Client: The target is Ferredoxin-6: MAKITYIEHGGAEHVVEVANGLTVMEGARDNNIPGIEADCGGACACSTCHVYVDSAWVEKLPAMDGMEEDMLDFAFEPKPGQSRLTCQLRVSDALDGLVVRMPERQI

The starting design is a 77-residue minibinder: DKISLRGLRYKVRKIAYYVRAEFEELRRAGKLSREYRYRVAYILAEFLVKSSVRRGLNRRDAARVVYDTIYEILLNQ

Predicted complex (target, then binder):
Amino acid sequence: MAKITYIEHGGAEHVVEVANGLTVMEGARDNNIPGIEADCGGACACSTCHVYVDSAWVEKLPAMDGMEEDMLDFAFEPKPGQSRLTCQLRVSDALDGLVVRMPERQI
Amino acid sequence: DKISLRGLRYKVRKIAYYVRAEFEELRRAGKLSREYRYRVAYILAEFLVKSSVRRGLNRRDAARVVYDTIYEILLNQ
Repeated sequence: MAKITYIEHGGAEHVVEVANGLTVMEGARDNNIPGIEADCGGACACSTCHVYVDSAWVEKLPAMDGMEEDMLDFAFEPKPGQSRLTCQLRVSDALDGLVVRMPERQI
Repeated sequence: DKISLRGLRYKVRKIAYYVRAEFEELRRAGKLSREYRYRVAYILAEFLVKSSVRRGLNRRDAARVVYDTIYEILLNQ
């Protein structure tokens, strides 16, 4: 389990516990958190699960692969060094305390 | 941050091949339905068109490139 904080663009915070093995995107979907549109069901075929990772966490996350980099090219207002696709972030105990911020919109 | 139609086709092909690999894994696990393939392909195509229009491309031209490429790689099977 990991406690993950999802912060809406307007500042509203949602703290949820997400089971290990799920993605950060699935945590938001399963808890009806606005700002992440996870229609792909974990297969993640789009950049609508885009977030900005809190500065304290950027260097603790696994490196992006080429697919994530290519997809982020189409995301709304990507911020190099901060932008990640939550469908690519698999939850483990190592992510306990993760903070992510949603962009103003996904598209 | 402008993108050409040629550049769009190149990037859409790369992304579609990633998704095709995901479809193949699902197929091997017995989890790939026709409805799911079409739903994913449609959502992806609409996202890429909208993003391309935001970057200055004509919607009709972008849609043609994106939908033709997505159909060819993900749905023509």

How does it sit on the target?

Consultant: Every structure and outcome here is computed, and none is measured. The binder lays two helices against the target. Its Leu8, Ile15, Phe47, Leu48 and Ser51 surround target Phe74, while its Lys11, Lys14 and Arg55 form salt bridges with target Asp70 or Asp73. Binder Ser51 and Arg54 hydrogen-bond to the backbone around target Phe74, and binder Val19, Ile43 and Leu44 cover the target loop from Asp39 to Ala45.

Client: Take that as the current lead. True or false: with arginine 39 to asparagine, it no longer binds as well.

Consultant: False; it is predicted to bind about as well. Neither side chain makes a lasting contact with the target, so there seems little to gain or lose. The mutation is not kept.

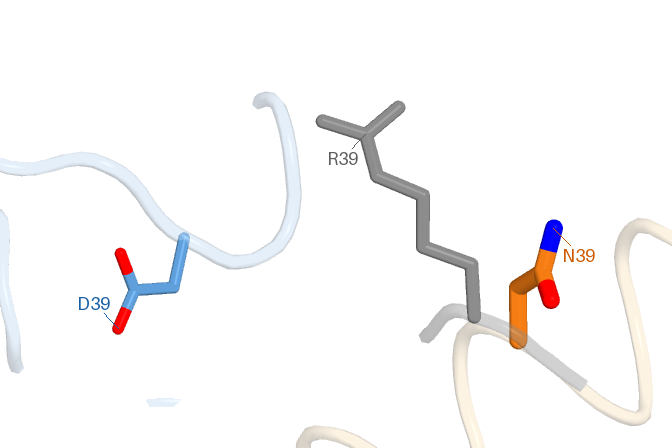
Arginine 39 to asparagine is shown near target Asp39, with the old side chain gray, the new one orange and the target blue. Only one of the repeated predictions is pictured each time, with dashes for its possible hydrogen bonds; only those that persist from model to model count as bonds in the text.

Client: Should serine 52 to tyrosine bind worse than the current lead?

Consultant: Yes, it is predicted to bind worse. Serine only grazes target Phe74, whereas tyrosine rests against it. However, binder Leu8 loses its contact with that ring, Arg54 its hydrogen bond to the Phe74 backbone, and Arg55 its salt bridge with target Asp73. The added bulk probably crowds a site that is already filled.

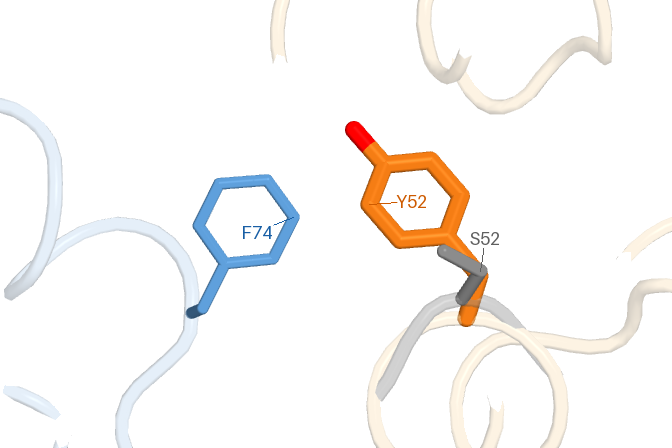
Serine 52 to tyrosine is shown beside target Phe74.

Client: If the current lead acquires tyrosine 18 to serine and serine 51 to methionine, which way does binding move?

Consultant: Downward, the predictions say. Binder Ser18 still touches target Met67, but lacks the tyrosine's hydrogen bonds to that residue's backbone and to target Asp70. Binder Met51 spreads over target Phe74, Phe76 and Ile107, yet gives up the serine's backbone hydrogen bond. Nearby on the binder, Arg54 loses its backbone bonds and Arg55 its salt bridge. Extra nonpolar contact apparently fails to repay these losses, though either mutation could be responsible.

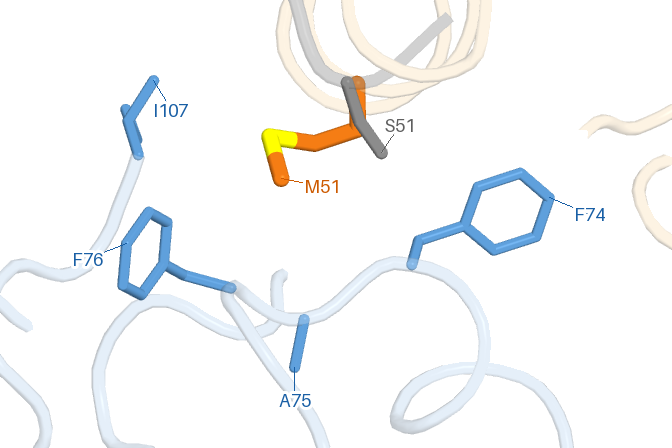
Serine 51 to methionine is shown with target Phe74, Ala75, Phe76 and Ile107.

Client: Do isoleucine 43 to valine and leucine 44 to methionine together favour or disfavour binding?

Consultant: They favour predicted binding, and the pair becomes part of the current lead. Binder Val43 covers target Asp39 and Cys40 as isoleucine does. Binder Met44 stays on target Ala45 but drops the leucine's contact with target Met71. The contacts do not explain the gain or show which mutation supplies it.

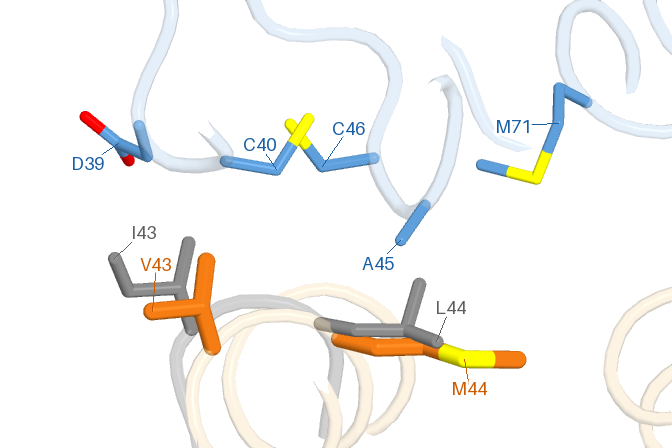
Isoleucine 43 to valine and leucine 44 to methionine are shown with target Asp39, Cys40, Ala45 and Met71.

Client: The next trial combines aspartate 1 to serine, valine 19 to lysine, valine 40 to isoleucine and serine 51 to aspartate. True or false: it binds less well than the current lead.

Consultant: True; predicted binding is far worse. Binder position 1 has no stable contact either way, Lys19 trades contact with target Ala45 for a hydrogen bond to the target's Ala43 backbone, and Ile40 only brushes that Ala43, where valine sits against it. Binder Asp51 loses the hydrogen bond to target Phe74, while Leu8 lets go of that ring and Tyr18 of target Asp70. I suspect Asp51, since a carboxylate cannot donate a hydrogen bond as serine can and is costly to bury, but the trial does not isolate it.

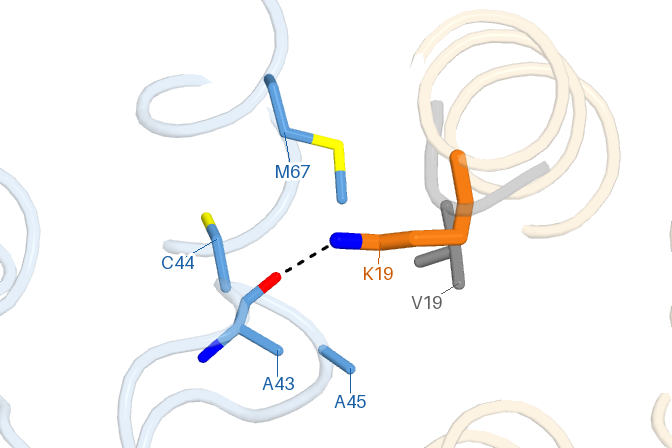
Valine 19 to lysine is shown with target Ala43, Cys44, Ala45 and Met67.

Client: We are deciding what to keep. Should isoleucine 15 to arginine, valine 40 to tryptophan, serine 51 to leucine and arginine 54 to glutamate together bind worse than the current lead?

Consultant: Yes, modelled binding is worse, and the binder shifts on the target. Its Arg15 adds a salt bridge to target Asp70 and hydrogen bonds to the backbone of target Cys44 and Met67. Binder Trp40 bonds to the target's Ala43 backbone, and Glu54 settles against target Ile107. But binder Leu51 cannot make the serine's hydrogen bond, Leu8 leaves target Phe74, and Lys14 and Tyr18 lose their polar links to Asp70. The new contacts seem to come at the expense of a better arrangement.

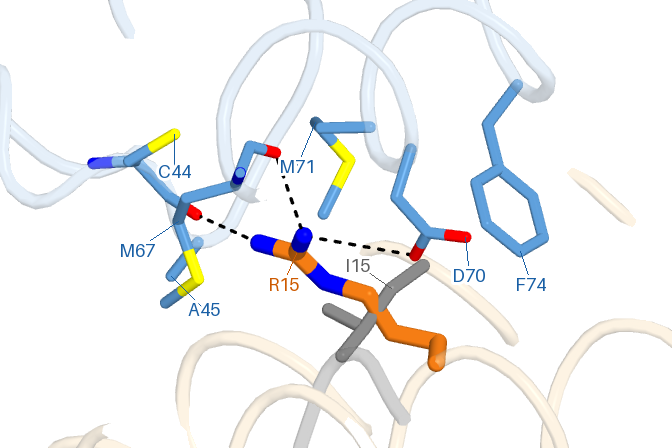
Isoleucine 15 to arginine is shown with target Cys44, Met67, Asp70, Met71 and Phe74.

Client: Suppose the current lead takes leucine 48 to valine. Where does binding go?

Consultant: Probably nowhere; the prediction stays flat. Both side chains lie against target Phe74, so a smaller nonpolar residue seems sufficient here. Leucine stays.

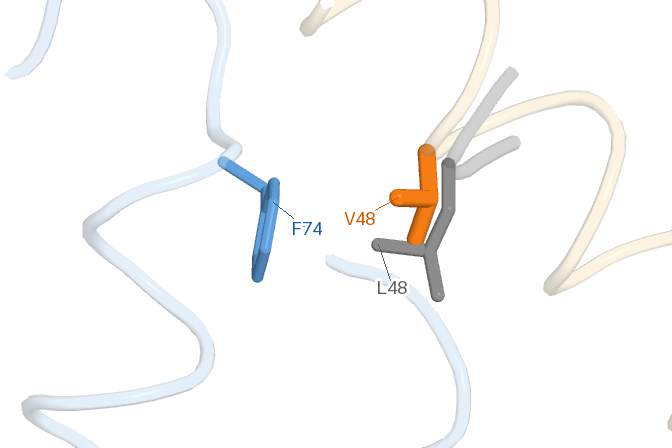
Leucine 48 to valine is shown beside target Phe74.

Client: Comment on the combination of leucine 8 to valine, phenylalanine 47 to tyrosine, leucine 48 to alanine and lysine 50 to arginine.

Consultant: It strongly disfavours predicted binding. No reliable bound structure emerges, so there are no new contacts to read. In the current lead, Leu8, Phe47 and Leu48 enclose target Phe74, Phe47 also reaches target Cys46 through Thr48, and Lys50 leans on target Ile107. Trimming both leucines while adding a hydroxyl to a closely surrounded ring may undo that core.

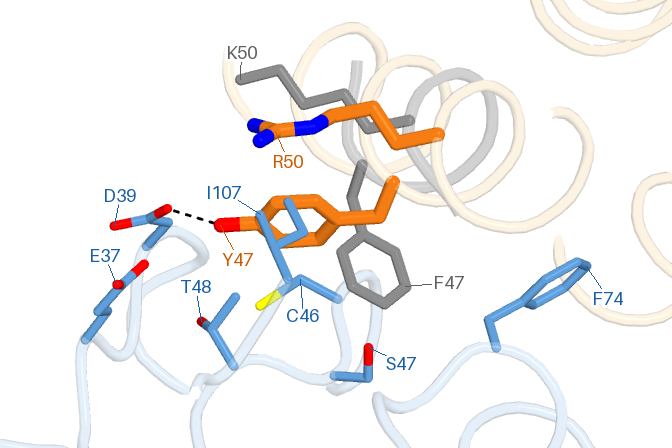
Phenylalanine 47 to tyrosine and lysine 50 to arginine are shown with target Cys46, Ser47, Thr48, Phe74 and Ile107.

Client: True or false: with valine 19 to lysine alone, the binder falls behind the current lead.

Consultant: False; it is predicted to bind better, and Lys19 is carried forward. Valine's contact with target Ala45 gives way to a hydrogen bond with the target's Ala43 backbone. Binder Ile15 also gains target Met67, although Tyr18 loses target Asp70. Lysine's length and amino group plausibly suit a loop with an available carbonyl. The earlier setback involving this mutation therefore probably stems from its companions.

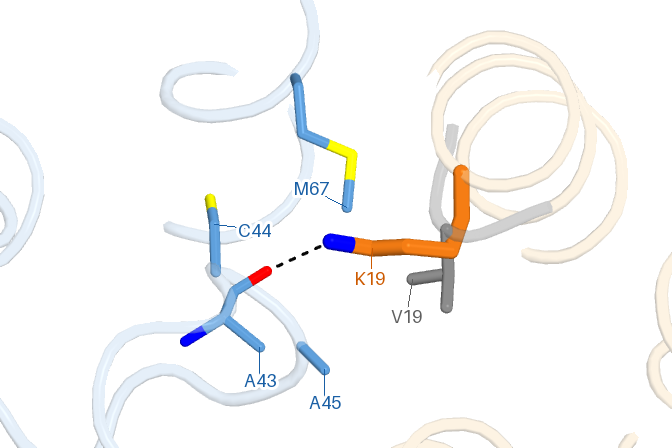
Valine 19 to lysine is shown near target Ala43, Cys44, Ala45 and Met67.

Client: Should lysine 14 to arginine bind worse than this current lead?

Consultant: No, it is expected to bind about the same. Either residue forms the salt bridge with target Asp70, which suggests that charge matters more here than shape. The current lead is unchanged.

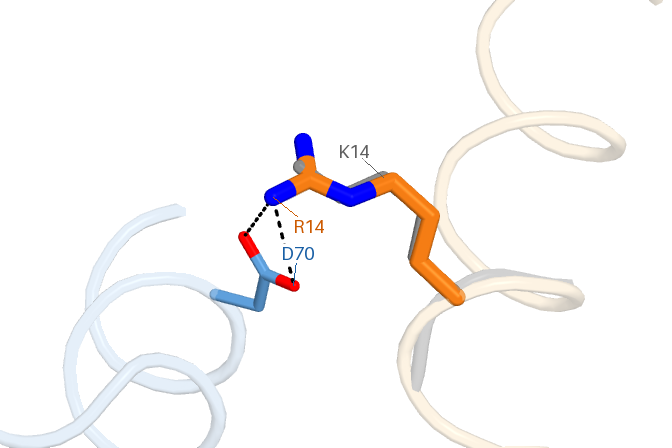
Lysine 14 to arginine is shown beside target Asp70.

Client: Which direction would leucine 48 to lysine move binding?

Consultant: Downward, as modelled. The lysine still touches target Phe74 and adds a hydrogen bond to the target's Ala45 backbone. Binder Tyr18 regains target Asp70, but Ile15, Val43 and Phe47 lose target Met67, Asp39 and Met71 respectively. Since valine is tolerated here, the likely trouble is a long, charged side chain among nonpolar neighbours.

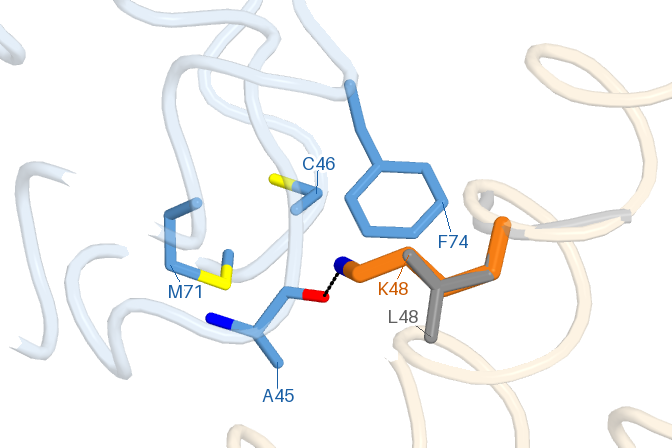
Leucine 48 to lysine is shown with target Ala45, Cys46, Met71 and Phe74.

Client: Does arginine 54 to tryptophan favour or disfavour binding?

Consultant: It disfavours computed binding. The arginine hydrogen-bonds to the backbone of target Phe74 and Ala75 and lies along target Phe76, whereas tryptophan merely skims target Arg105. Binder Arg55 picks up a bond to the Ala75 backbone but loses its salt bridge with target Asp73. This edge seems to need a flexible hydrogen-bond donor more than a large ring.

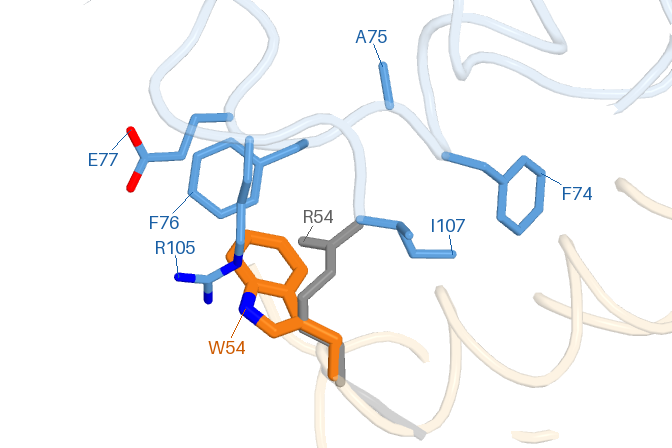
Arginine 54 to tryptophan is shown with target Phe74, Ala75, Phe76 and Arg105.

Client: True or false: isoleucine 15 to lysine with arginine 39 to asparagine binds less well than the current lead.

Consultant: True, according to the prediction. Binder Lys15 gains a salt bridge and a backbone hydrogen bond with target Asp70, keeps target Met71 and Phe74, and loses target Met67. Binder position 39 again makes no lasting contact, and its mutation alone is neutral in the starting design, which points to Lys15. Burying a charge beside methionine and phenylalanine may cost more than the new bonds return.

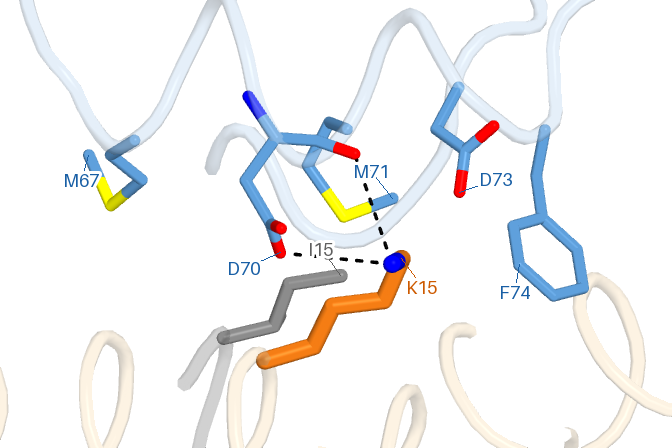
Isoleucine 15 to lysine is shown with target Met67, Asp70, Met71 and Phe74.

Client: Should we expect tyrosine 18 to arginine to bind worse?

Consultant: No, it is predicted to bind better, and it becomes the current lead. Arginine preserves the tyrosine's contact with target Gly66 and Met67 and adds a salt bridge to target Asp70, although binder Arg55 loses its bridge to target Asp73. Position 18 seems a good place to supply positive charge, because a long side chain can do so while keeping the packing.

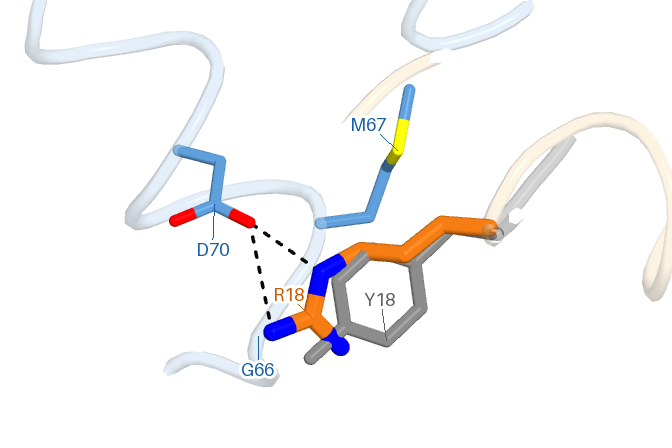
Tyrosine 18 to arginine is shown with target Gly66, Met67 and Asp70.

Client: Imagine adding glycine 7 to glutamate, lysine 14 to arginine, valine 40 to isoleucine and isoleucine 70 to valine. Which way does binding move?

Consultant: Upward, by prediction, and all four enter the current lead. Binder Arg14 keeps the salt bridge with target Asp70 and also lies against it, while Ile40 touches target Ala43 as valine does. Binder Ile3 now reaches target Phe74, and Arg55 recovers target Asp73. Binder positions 7 and 70 have no stable target contact before or after, though replacing glycine may steady the first helix. No single mutation can take the credit.

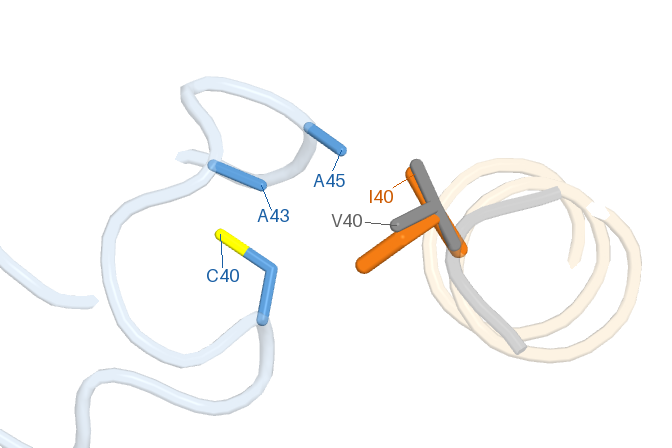
Valine 40 to isoleucine is shown with target Cys40, Ala43 and Ala45.

Client: Comment on arginine 14 to histidine together with isoleucine 15 to valine.

Consultant: The pair disfavours modelled binding. Histidine, shorter and mostly uncharged, offers target Asp70 a hydrogen bond in place of a salt bridge. Valine keeps target Asp70 and Met71 but falls short of target Phe74, which binder Ile3 also loses. Either the missing charge or the thinner packing could account for the drop.

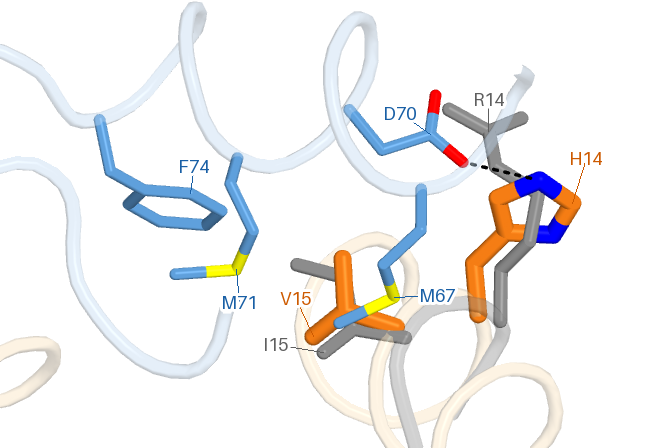
Arginine 14 to histidine and isoleucine 15 to valine are shown with target Met67, Asp70, Met71 and Phe74.

Client: True or false: isoleucine 40 to leucine weakens the current lead's binding.

Consultant: False; it is expected to bind about as well. Leucine keeps target Ala43 and also touches target Ala45, without evident benefit. Similar nonpolar side chains seem interchangeable here, and isoleucine stays.

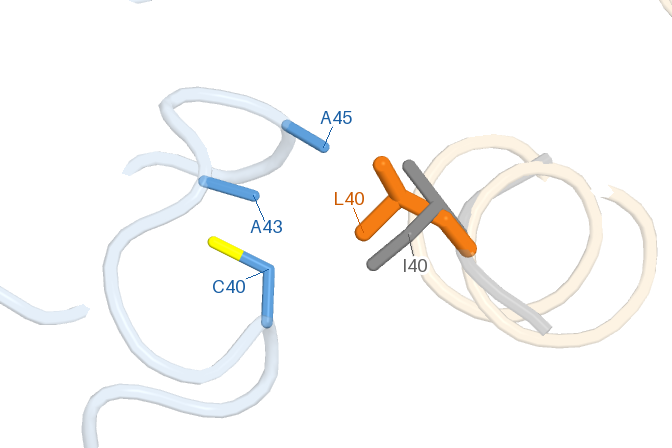
Isoleucine 40 to leucine is shown with target Cys40, Ala43 and Ala45.

Client: Should a variant with isoleucine 15 to histidine, lysine 19 to methionine, isoleucine 40 to phenylalanine and serine 51 to aspartate bind worse than the current lead?

Consultant: Yes, far worse in the prediction, which cannot place the binder with any certainty. The mutations remove the binder side chains that hydrogen-bond to the backbone of target Ala43 and Phe74, make a nonpolar contact with Phe74 polar, and add bulk beside Ala43. Their separate effects are unknown, though both trials containing binder Asp51 fare very poorly.

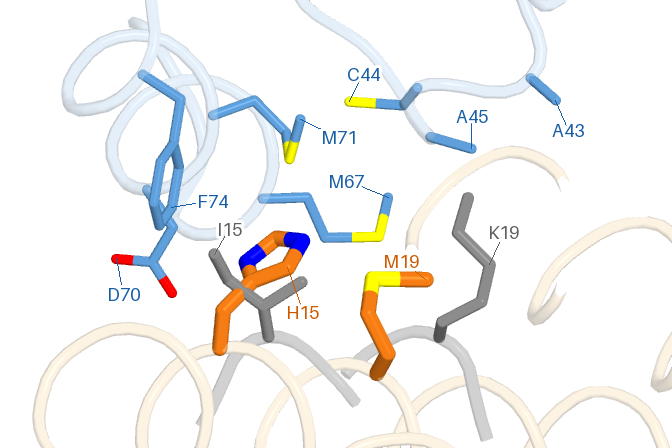
Isoleucine 15 to histidine and lysine 19 to methionine are shown with target Ala43, Met67, Asp70, Met71 and Phe74.

Client: If the current lead acquires alanine 41 to serine, where does binding go?

Consultant: Most likely nowhere; computed binding is about level. Neither residue holds a contact with the target, and the mutation is not kept.

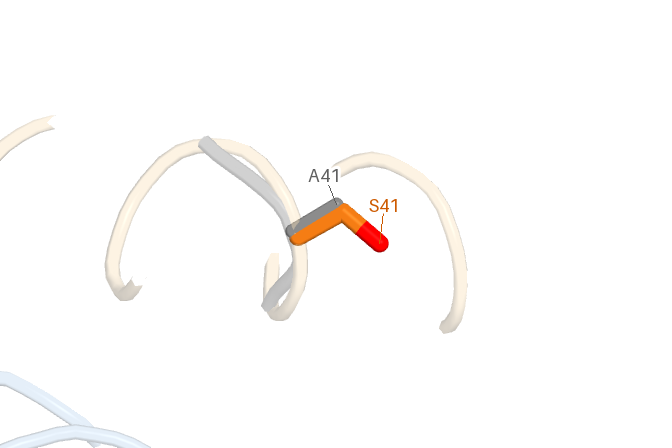
Alanine 41 to serine is shown, with no target residue near enough to draw.

Client: Which design is best overall?

Consultant: The current lead, whose sequence is: DKISLRELRYKVRRIAYRKRAEFEELRRAGKLSREYRYRIAYVMAEFLVKSSVRRGLNRRDAARVVYDTVYEILLNQ

It carries glycine 7 to glutamate, lysine 14 to arginine, tyrosine 18 to arginine, valine 19 to lysine, valine 40 to isoleucine, isoleucine 43 to valine, leucine 44 to methionine and isoleucine 70 to valine. It is predicted to bind far better than the starting design, with a confidently modelled interface.

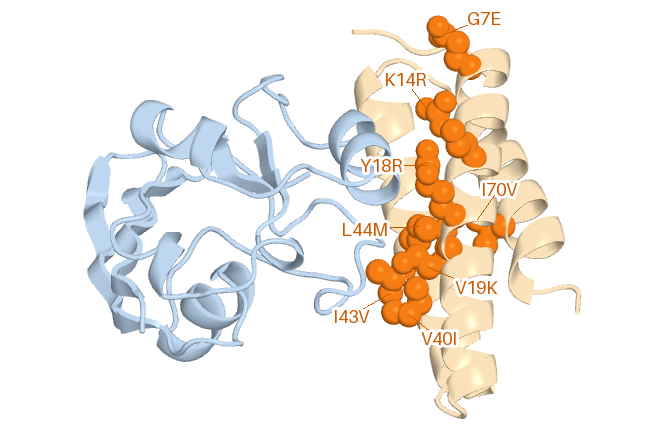
The whole final complex is shown with the target pale blue, the binder pale orange and the side chains that differ from the start as orange spheres.

Client: What does this target want from a binder?

Consultant: The predictions favour a nonpolar enclosure for target Phe74, built from binder Leu8, Ile15, Phe47 and leucine or valine at 48. Around it they favour long, positive side chains, with binder positions 14 and 18 facing target Asp70, and 11 and 55 facing target Asp73. They also favour hydrogen-bond donors for the target's backbone: binder Lys19 for Ala43, the small Ser51 for Phe74, and Arg54 for Phe74 and Ala75. Moderately sized nonpolar residues at binder positions 40, 43 and 44 cover the target loop from Asp39 to Ala45.

They disfavour lysine at binder position 48, probably charge at 15, and large rings at 52 or 54. Every variant replacing Ser51 also fares worse, though always alongside other mutations. Above all, they favour additions that leave the core intact, since several variants gain hydrogen bonds or salt bridges and still lose predicted binding.